# Design review of a nanobody against molybdopterin synthase

A loop tyrosine, offering an aromatic ring, a hydroxyl and backbone groups, is the most distinctive residue of this site on bacterial molybdopterin synthase catalytic subunit 1. Around it lie a helical methionine, a strand tryptophan and several charged side chains. Nothing here was measured: all structures and outcomes are computed predictions.

Target sequence: MAISAPVVLCHLTREPINEVAVREAVAAPECGAVAIFAGVVRNHSRGREVRYLEYEAYEPMALKQMQRIAEEAAQRWGARVAMVHRLGRMDVGETSVFIAVATPHREQAFEACRWCIDTLKERVPIWKKEICPDGTYWIEGDEAVRSVE

Starting nanobody: QVQLVESGGGSVQAGGSLRLSCAASGNISSIKAMGWFRQGPGKEREGVASIFVRDGEAYYTDSVKGRFTISQDNAKNTIYLQMNSLKPEDTAMYFCAGWAVYRRSSGDPIRKFYWGRGTQVTVSS

Structure prediction before any mutation:
Amino acid sequence: MAISAPVVLCHLTREPINEVAVREAVAAPECGAVAIFAGVVRNHSRGREVRYLEYEAYEPMALKQMQRIAEEAAQRWGARVAMVHRLGRMDVGETSVFIAVATPHREQAFEACRWCIDTLKERVPIWKKEICPDGTYWIEGDEAVRSVE
Amino acid sequence: QVQLVESGGGSVQAGGSLRLSCAASGNISSIKAMGWFRQGPGKEREGVASIFVRDGEAYYTDSVKGRFTISQDNAKNTIYLQMNSLKPEDTAMYFCAGWAVYRRSSGDPIRKFYWGRGTQVTVSS
């Protein structure tokens, strides 16, 4: 029997992520486990209060790399995969990335979901700016405060 | 640290061509992707083209597809942007950018983004 496309959803969006819809999209009768990773904006980074975040990307490259990651995870673990990353401004408490992985059994779901987020951070050219109350910002992984450009 | 140096900007008539270069130096082994952004007068910065260093696969924003080509020379740690069929709307400061991934001793990735100083491209109608 032919199996439907295992990469169910792979998306970059400037809208809030519909987490329920993403979670429901990976569901299948043969899958008894779903693992989820949600990356959430925190109120503090490197000793500084964070007012809000902005995410940017090389968008066509980022999307293609996300698709490849989802495809690799689907093939390696027999998984149904959804992967959504939000771009633009988002406030503390909002979800910046949501990954759902459905598999027959829980071990593969956890392994694949963990691998997806770790690999996304290594291969997908998405970066964030953390904007402080005084209007200064810094880019992920950088301790220096700098202006845009 | 990584340094990115652009060259090849200038003025050209609509329909003309220019080729930009961006040479990377410093701790370049961790660079995973490079590309070009541009910022026109009074406009926000936008991505133009990018290339994944490992396999040379290139990506473009829709407004430049078919006209611009990004490429790399691994031996020289340099990327190029060939810009053909230039339009006045392509007038902008063009910035080379590099995306690097390093690892902490814990194994956690550290991601850094590098910018060049920019090179001006002006397309007259």

Numbering is sequential along each chain and follows no antibody scheme. Replacements are always in the nanobody, and each design is built on and compared with the running best.

Design 1. Ile110Tyr + Arg111Gln, both in CDR3, ranks better than the start. Arg111 lay against the target's Lys121 and formed a salt bridge with its Glu140, whereas Gln111 hydrogen-bonds to the backbone of target Lys121 and Val124. Tyr110 just reaches Glu140, where isoleucine had no lasting contact. A neutral amide may suit this exposed backbone better than a long cation beside a lysine, though neither replacement is tested alone. Both enter the running best.

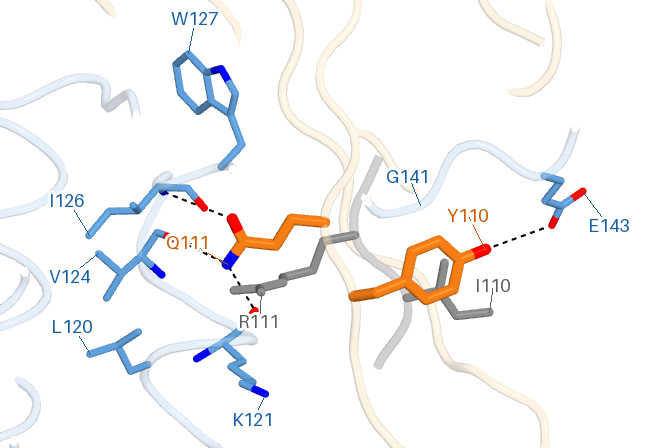
Arg111Gln + Ile110Tyr near target Lys121, Val124 and Gly141, with old side chains in gray, new ones in orange and target residues in blue. These views use one predicted model apiece and draw its polar contacts as dashes; only those that persist from model to model count as bonds in the text.

Design 2. With Ile51Met + Tyr59Trp in CDR2, the modelled interaction gets much weaker. Position 51 only grazes the target's Met61 either way. Trp59 covers target Pro60, Met61 and Lys64 as tyrosine did, but loses the hydrogen bond to Gln65 on the same helix. The missing hydroxyl or the wider ring may be responsible, and a new salt bridge from nanobody Glu57 to Lys64 does not compensate. The pair is dropped.

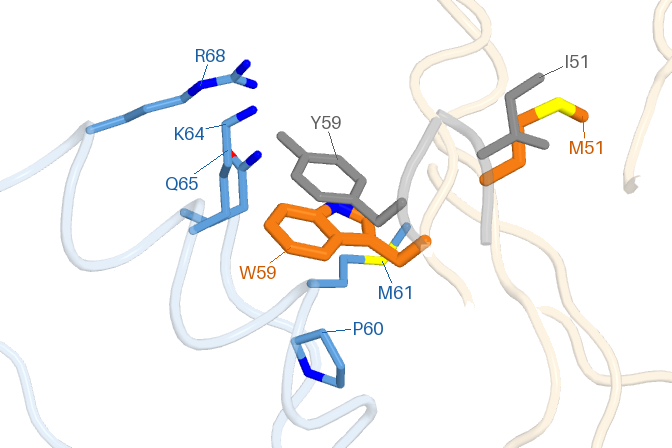
Tyr59Trp + Ile51Met beside target Pro60, Met61, Lys64 and Gln65.

Design 3. Gly35Ser + Glu57Val, in CDR1 and CDR2 respectively, gives a far poorer predicted binder. Gly35 made a backbone hydrogen bond to the target's Tyr58, while serine merely rests against that residue. Valine, short and uncharged, gives up the salt bridge from Glu57 to target Arg68. Either loss could account for the decline, and neither replacement is kept.

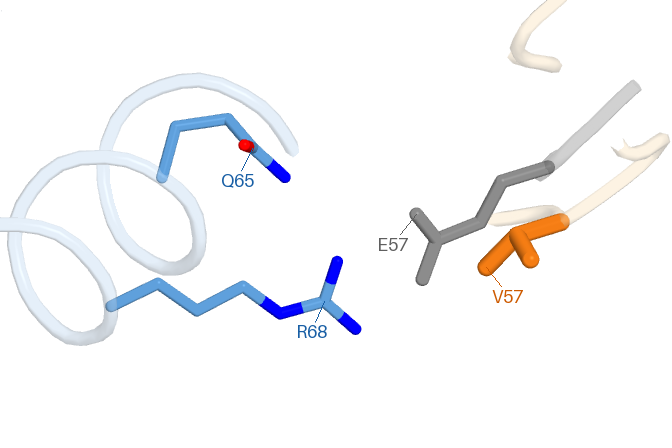
Glu57Val with target Gln65 and Arg68.

Design 4. Ser50Thr in CDR2 + Arg103Thr in CDR3 ranks far worse and is discarded. Previously Ser50 sat against the target's Tyr58 and Met61, and Arg103 paired with its Glu122. The model cannot place this nanobody reliably, so there are no new contacts to interpret. Crowding by a branched side chain and loss of the charge pair are both possible causes.

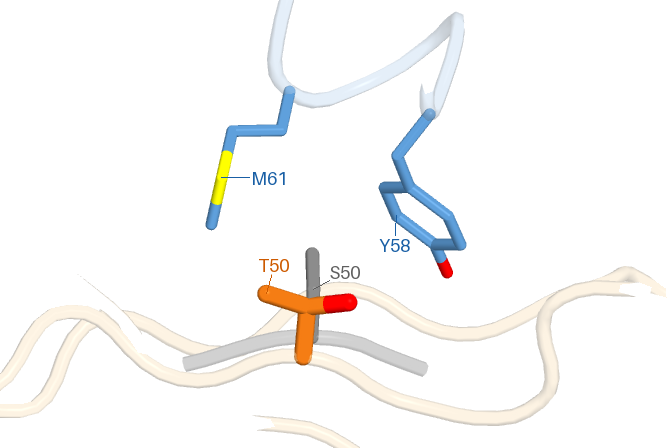
Ser50Thr with target Tyr58 and Met61.

Design 5. Pro109Lys, in CDR3, is expected to hurt. Lysine keeps proline's contact with the target's Glu122 and adds a salt bridge to it, but the nanobody's Arg103 loses its own bridge to that glutamate. Contacts from the rest of the loop to target residues 140 to 142 also shift. The new charge seems to displace an existing partner, and the loop may miss proline's rigidity. Pro109 stays.

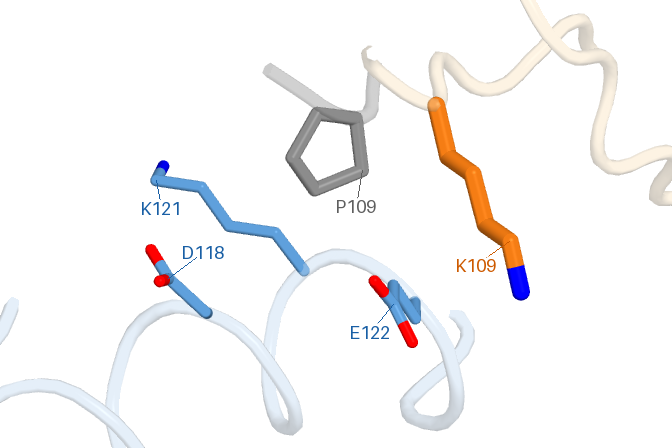
Pro109Lys near target Asp118, Lys121 and Glu122.

Design 6. The CDR2 pair Ser50Tyr + Tyr59Ser makes the modelled interaction much weaker. Tyr50 reaches beyond the target's Tyr58 and Met61 to Pro125. Ser59 leaves target Pro60, Lys64 and Gln65 and makes a backbone hydrogen bond to Tyr58, while nanobody Gly35 and Ala97 lose theirs. This suggests that moving the bulk from one position to the other reseats the nanobody around the tyrosine. The running best is unchanged.

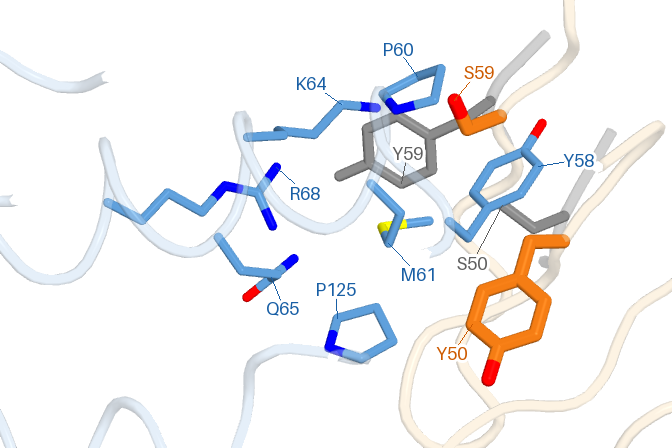
Tyr59Ser + Ser50Tyr among target Tyr58, Pro60, Met61, Lys64 and Pro125.

Design 7. Trp99His + Tyr110Val, both in CDR3, ranks worse and is set aside. Tryptophan spanned the target from Glu122 to Pro125, but the smaller, more polar histidine touches only Pro125. The nanobody's Val101 also leaves Glu122. Position 110 trades a faint contact with target Glu140 for one with Gly141, so the reduced coverage at 99 is the likelier cause.

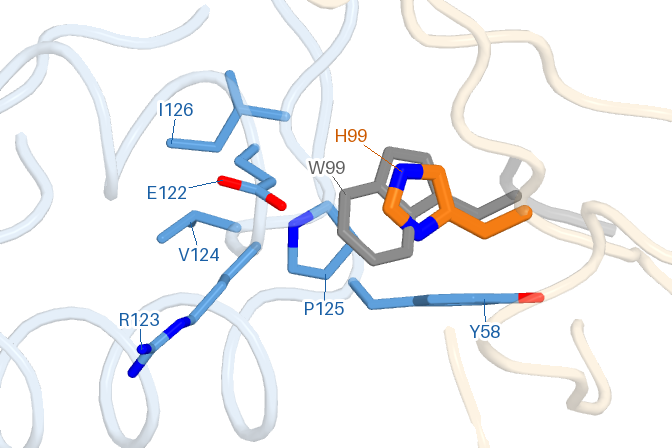
Trp99His with target Glu122, Arg123, Val124 and Pro125.

Design 8. Trp99Phe on its own yields a much poorer predicted binder. Phenylalanine retains the target's Arg123, Val124 and Pro125 but not Glu122, and the framework salt bridge from nanobody Arg45 to target Glu56 disappears. With histidine also faring poorly, this CDR3 position appears to need the full indole, which is retained. The contacts do not explain why phenylalanine costs so much.

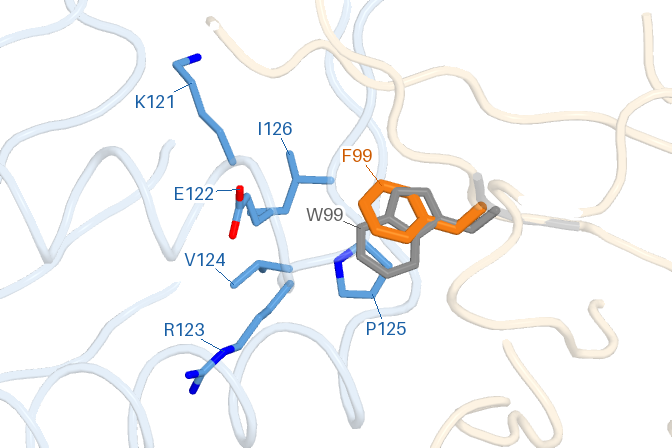
Trp99Phe alongside the target stretch from Lys121 to Ile126.

Design 9. Tyr110Phe leaves the ranking about the same. The CDR3 ring now lies against the target's Gly141 instead of brushing Glu140. The hydroxyl therefore seems to add little at this edge of the site, and the running best keeps tyrosine.

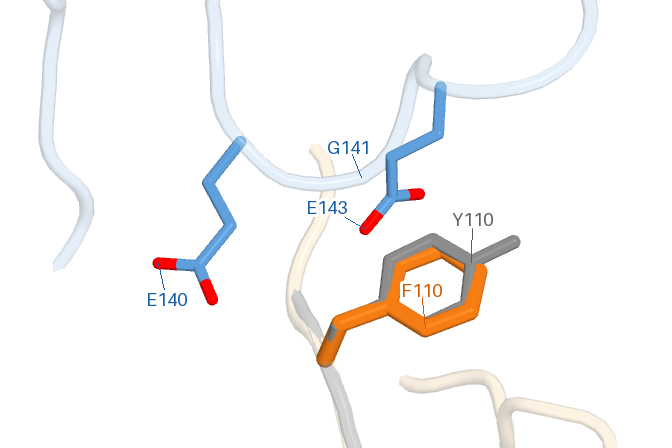
Tyr110Phe near target Glu140, Gly141 and Glu143.

Design 10. Phe113Ile, late in CDR3, makes the modelled interaction stronger. Phenylalanine touched the target's Tyr58 and Trp127, and isoleucine keeps only Trp127. Meanwhile, the nanobody's Trp99 leaves target Glu122, meets Trp127 and hydrogen-bonds to the backbone of Ile126, and its Tyr110 settles against Glu140. The smaller hydrophobic side chain plausibly makes room for the indole to seat better. Ile113 joins the running best.

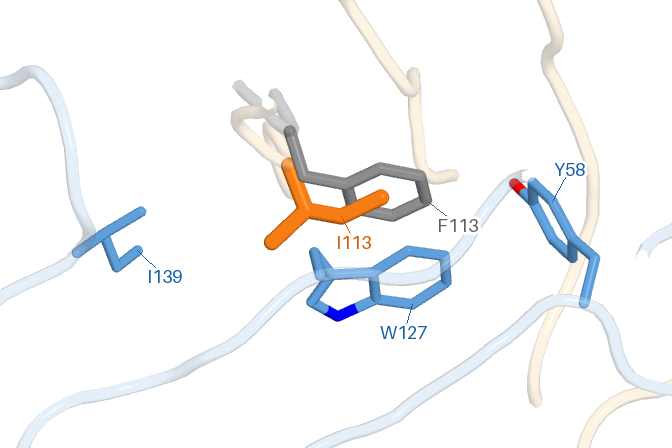
Phe113Ile with target Tyr58, Trp127 and Ile139.

Design 11. Ile51Tyr in CDR2 + Arg103His in CDR3 is expected to make little difference. Position 51 still only skims the target's Met61. His103 exchanges arginine's salt bridge to target Glu122 for a hydrogen bond and close contact, and nanobody Asp55 gains a bridge to target Arg68. Glu122 apparently accepts another polar partner, although offsetting effects are possible. Neither replacement is carried forward.

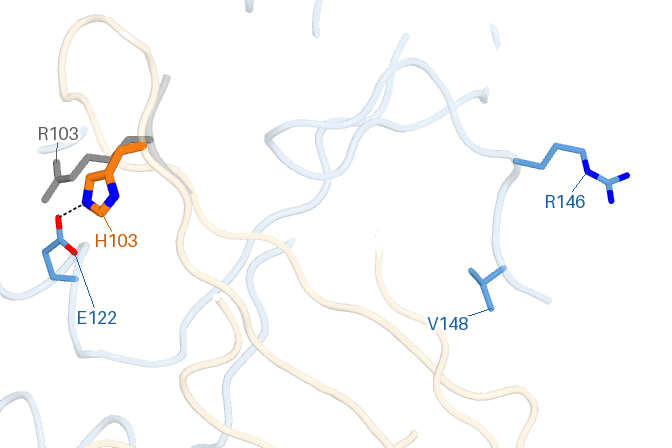
Arg103His with target Glu122, Arg146 and Val148.

Design 12. After Tyr102Arg + Lys112Phe in CDR3, predicted binding is essentially level. Neither residue at 102 holds a contact with the target. Phe112 gives up lysine's salt bridge to target Asp142 and lies along Ile139, Glu140 and Gly141, while nanobody Lys32 gains a bridge to target Glu122. These gains may simply balance the lost charge pair. The running best stands.

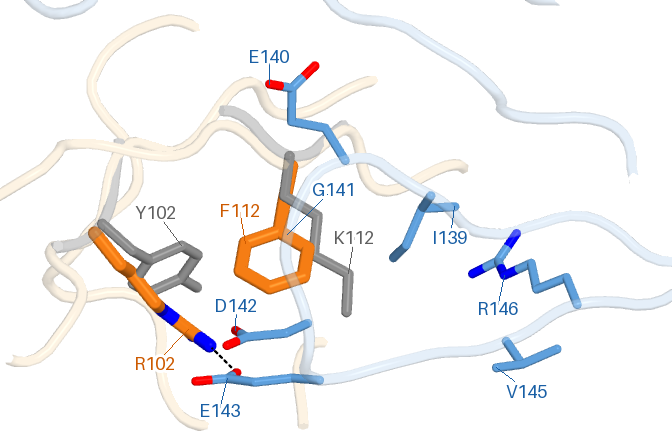
Lys112Phe + Tyr102Arg near the target stretch from Ile139 to Glu143.

Design 13. Gly35Arg in CDR1 + Glu57Asp in CDR2 ranks far worse. Asp57 preserves the salt bridge to the target's Arg68. Arg35 presses against target Tyr58 and hydrogen-bonds to the backbone of its neighbour Ala57, but glycine's backbone bond to Tyr58 is gone. Nanobody Ser50 also loses target Tyr58 and Met61. With the charge pair intact, suspicion falls on the bulk at 35. Both replacements are dropped.

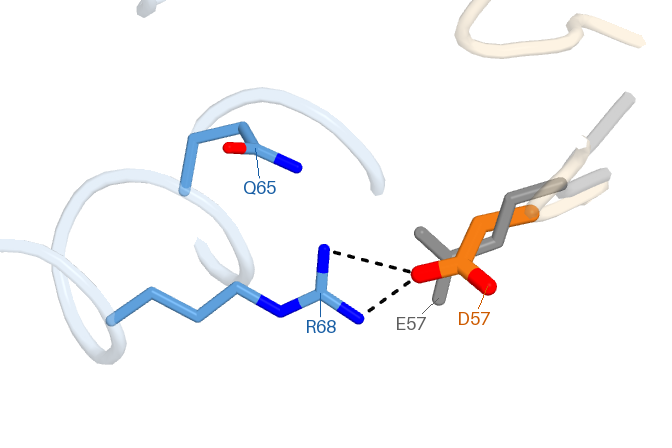
Glu57Asp with target Gln65 and Arg68.

Design 14. Tyr59Ile in CDR2 + Tyr102Trp in CDR3 is expected to hurt badly. Isoleucine keeps the target's Pro60 and Met61 but loses Lys64 and the hydrogen bond to Gln65. Trp102 only brushes the target's tail, where tyrosine had no lasting contact. Every replacement of Tyr59 has lost the Gln65 bond, suggesting that its reach and hydroxyl matter, though each came with a second change. Both tyrosines remain.

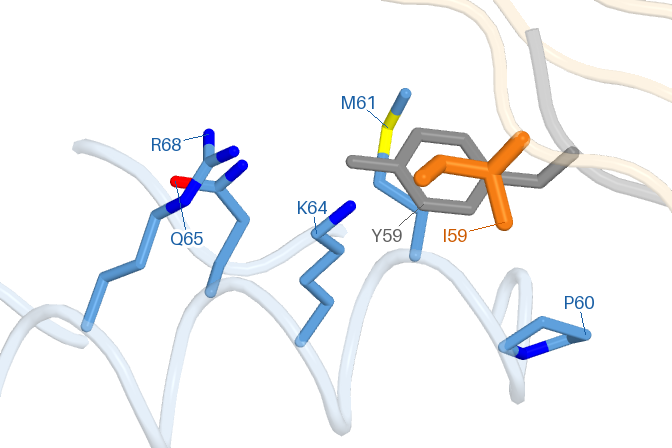
Tyr59Ile beside target Pro60, Met61, Lys64 and Gln65.

Design 15. With Gly35Val alone, the modelled interaction gets far weaker. Valine touches the target's Tyr58, but the backbone hydrogen bonds to it from nanobody positions 35 and 97 both vanish, as does the contact from framework Phe37. This isolates what serine and arginine suggested: a side chain at this CDR1 position probably takes space the tyrosine needs. Glycine is kept.

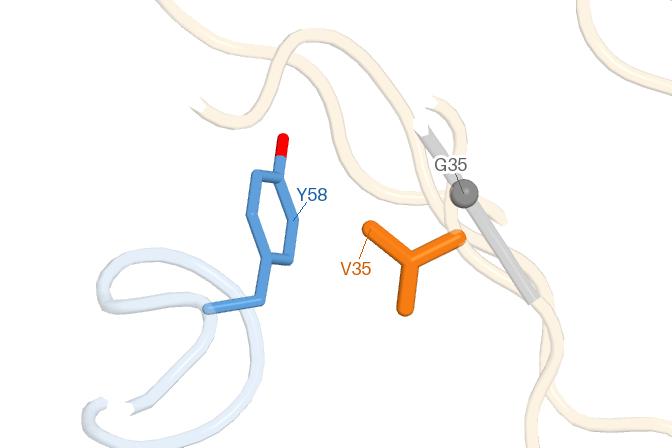
Gly35Val with target Tyr58.

Design 16. Ser50Arg in CDR2 + Lys112Glu in CDR3 is a far poorer predicted binder and is not adopted. Ser50 had touched the target's Tyr58 and Met61, and Lys112 had paired with its Asp142. No dependable binding arrangement emerges for the new design. Arginine may overfill the space at 50, as threonine and tyrosine may have done, and glutamate could be repelled by the acidic target loop. The two effects cannot be separated.

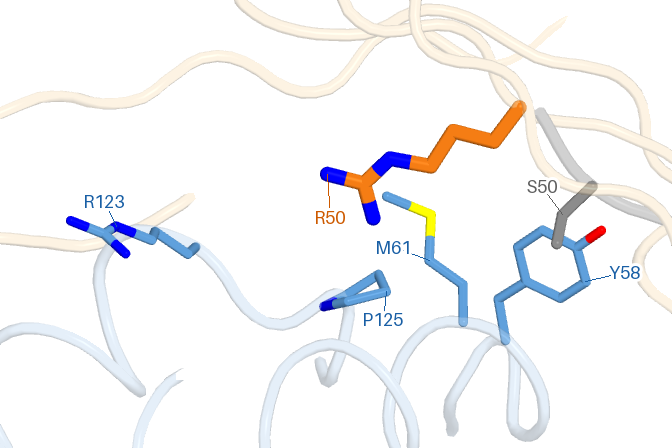
Ser50Arg among target Tyr58, Met61, Arg123 and Pro125.

Design 17. Phe52Leu in CDR2 + Ala97Ser in CDR3 ranks better. Leucine keeps phenylalanine's contact with the target's Met61 and releases Gln65. Ser97 preserves alanine's backbone hydrogen bond to target Tyr58 and adds a side-chain hydrogen bond and close contact. The nanobody's Trp99 now touches Tyr58 too, while its Ser50 leaves Met61. A small hydroxyl plausibly completes the tyrosine's surroundings without crowding it, but the credit belongs to the pair, and both are carried forward.

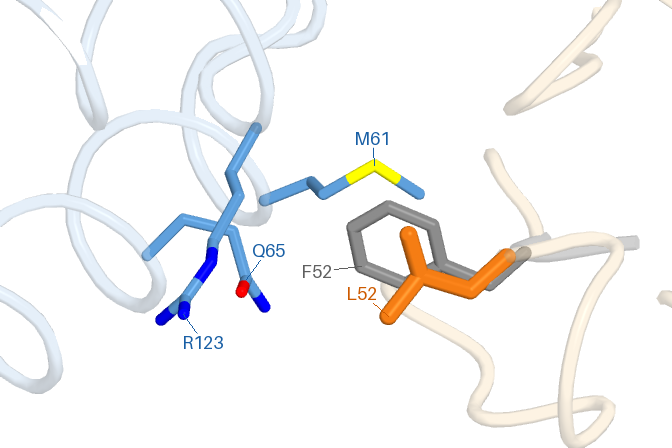
Phe52Leu with target Met61, Gln65 and Arg123.

Design 17 is the best overall, combining Phe52Leu + Ala97Ser + Ile110Tyr + Arg111Gln + Phe113Ile. It ranks far better than the start, and its interface is predicted with confidence.

Final nanobody: QVQLVESGGGSVQAGGSLRLSCAASGNISSIKAMGWFRQGPGKEREGVASILVRDGEAYYTDSVKGRFTISQDNAKNTIYLQMNSLKPEDTAMYFCSGWAVYRRSSGDPYQKIYWGRGTQVTVSS

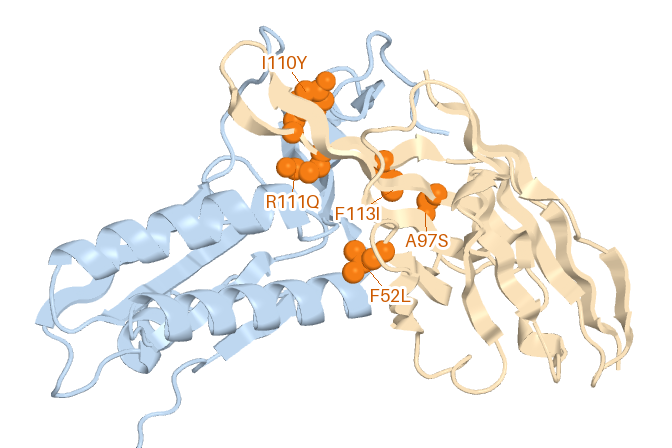
The whole final complex, with the target in pale blue, the nanobody in pale orange and side chains that differ from the start as orange spheres.

The predictions favor a binder that encloses the target's Tyr58 while leaving it room. That means glycine at 35 and small residues at 50 and 97, both serine in the best design, with framework Phe37 alongside. They also favor tryptophan at 99, spanning target Arg123 to Trp127, with isoleucine rather than phenylalanine at 113. Against the target helix carrying Met61, the preferred design has tyrosine at 59 and leucine at 52, and it offers Gln111 to the backbone of target Lys121. The support for positions 50, 52, 59, 97 and 111 comes only from paired replacements.

Around this core, the best design pairs its Arg45, Glu57, Arg103 and Lys112 with the target's Glu56, Arg68, Glu122 and Asp142, respectively. Positions 51, 102, 103, 110 and 112 each accept some variation with little predicted change. The predictions argue against a side chain at 35, a smaller ring at 99 and a lysine in place of Pro109. Less directly, they discourage extra bulk at 50 and the loss of Tyr59.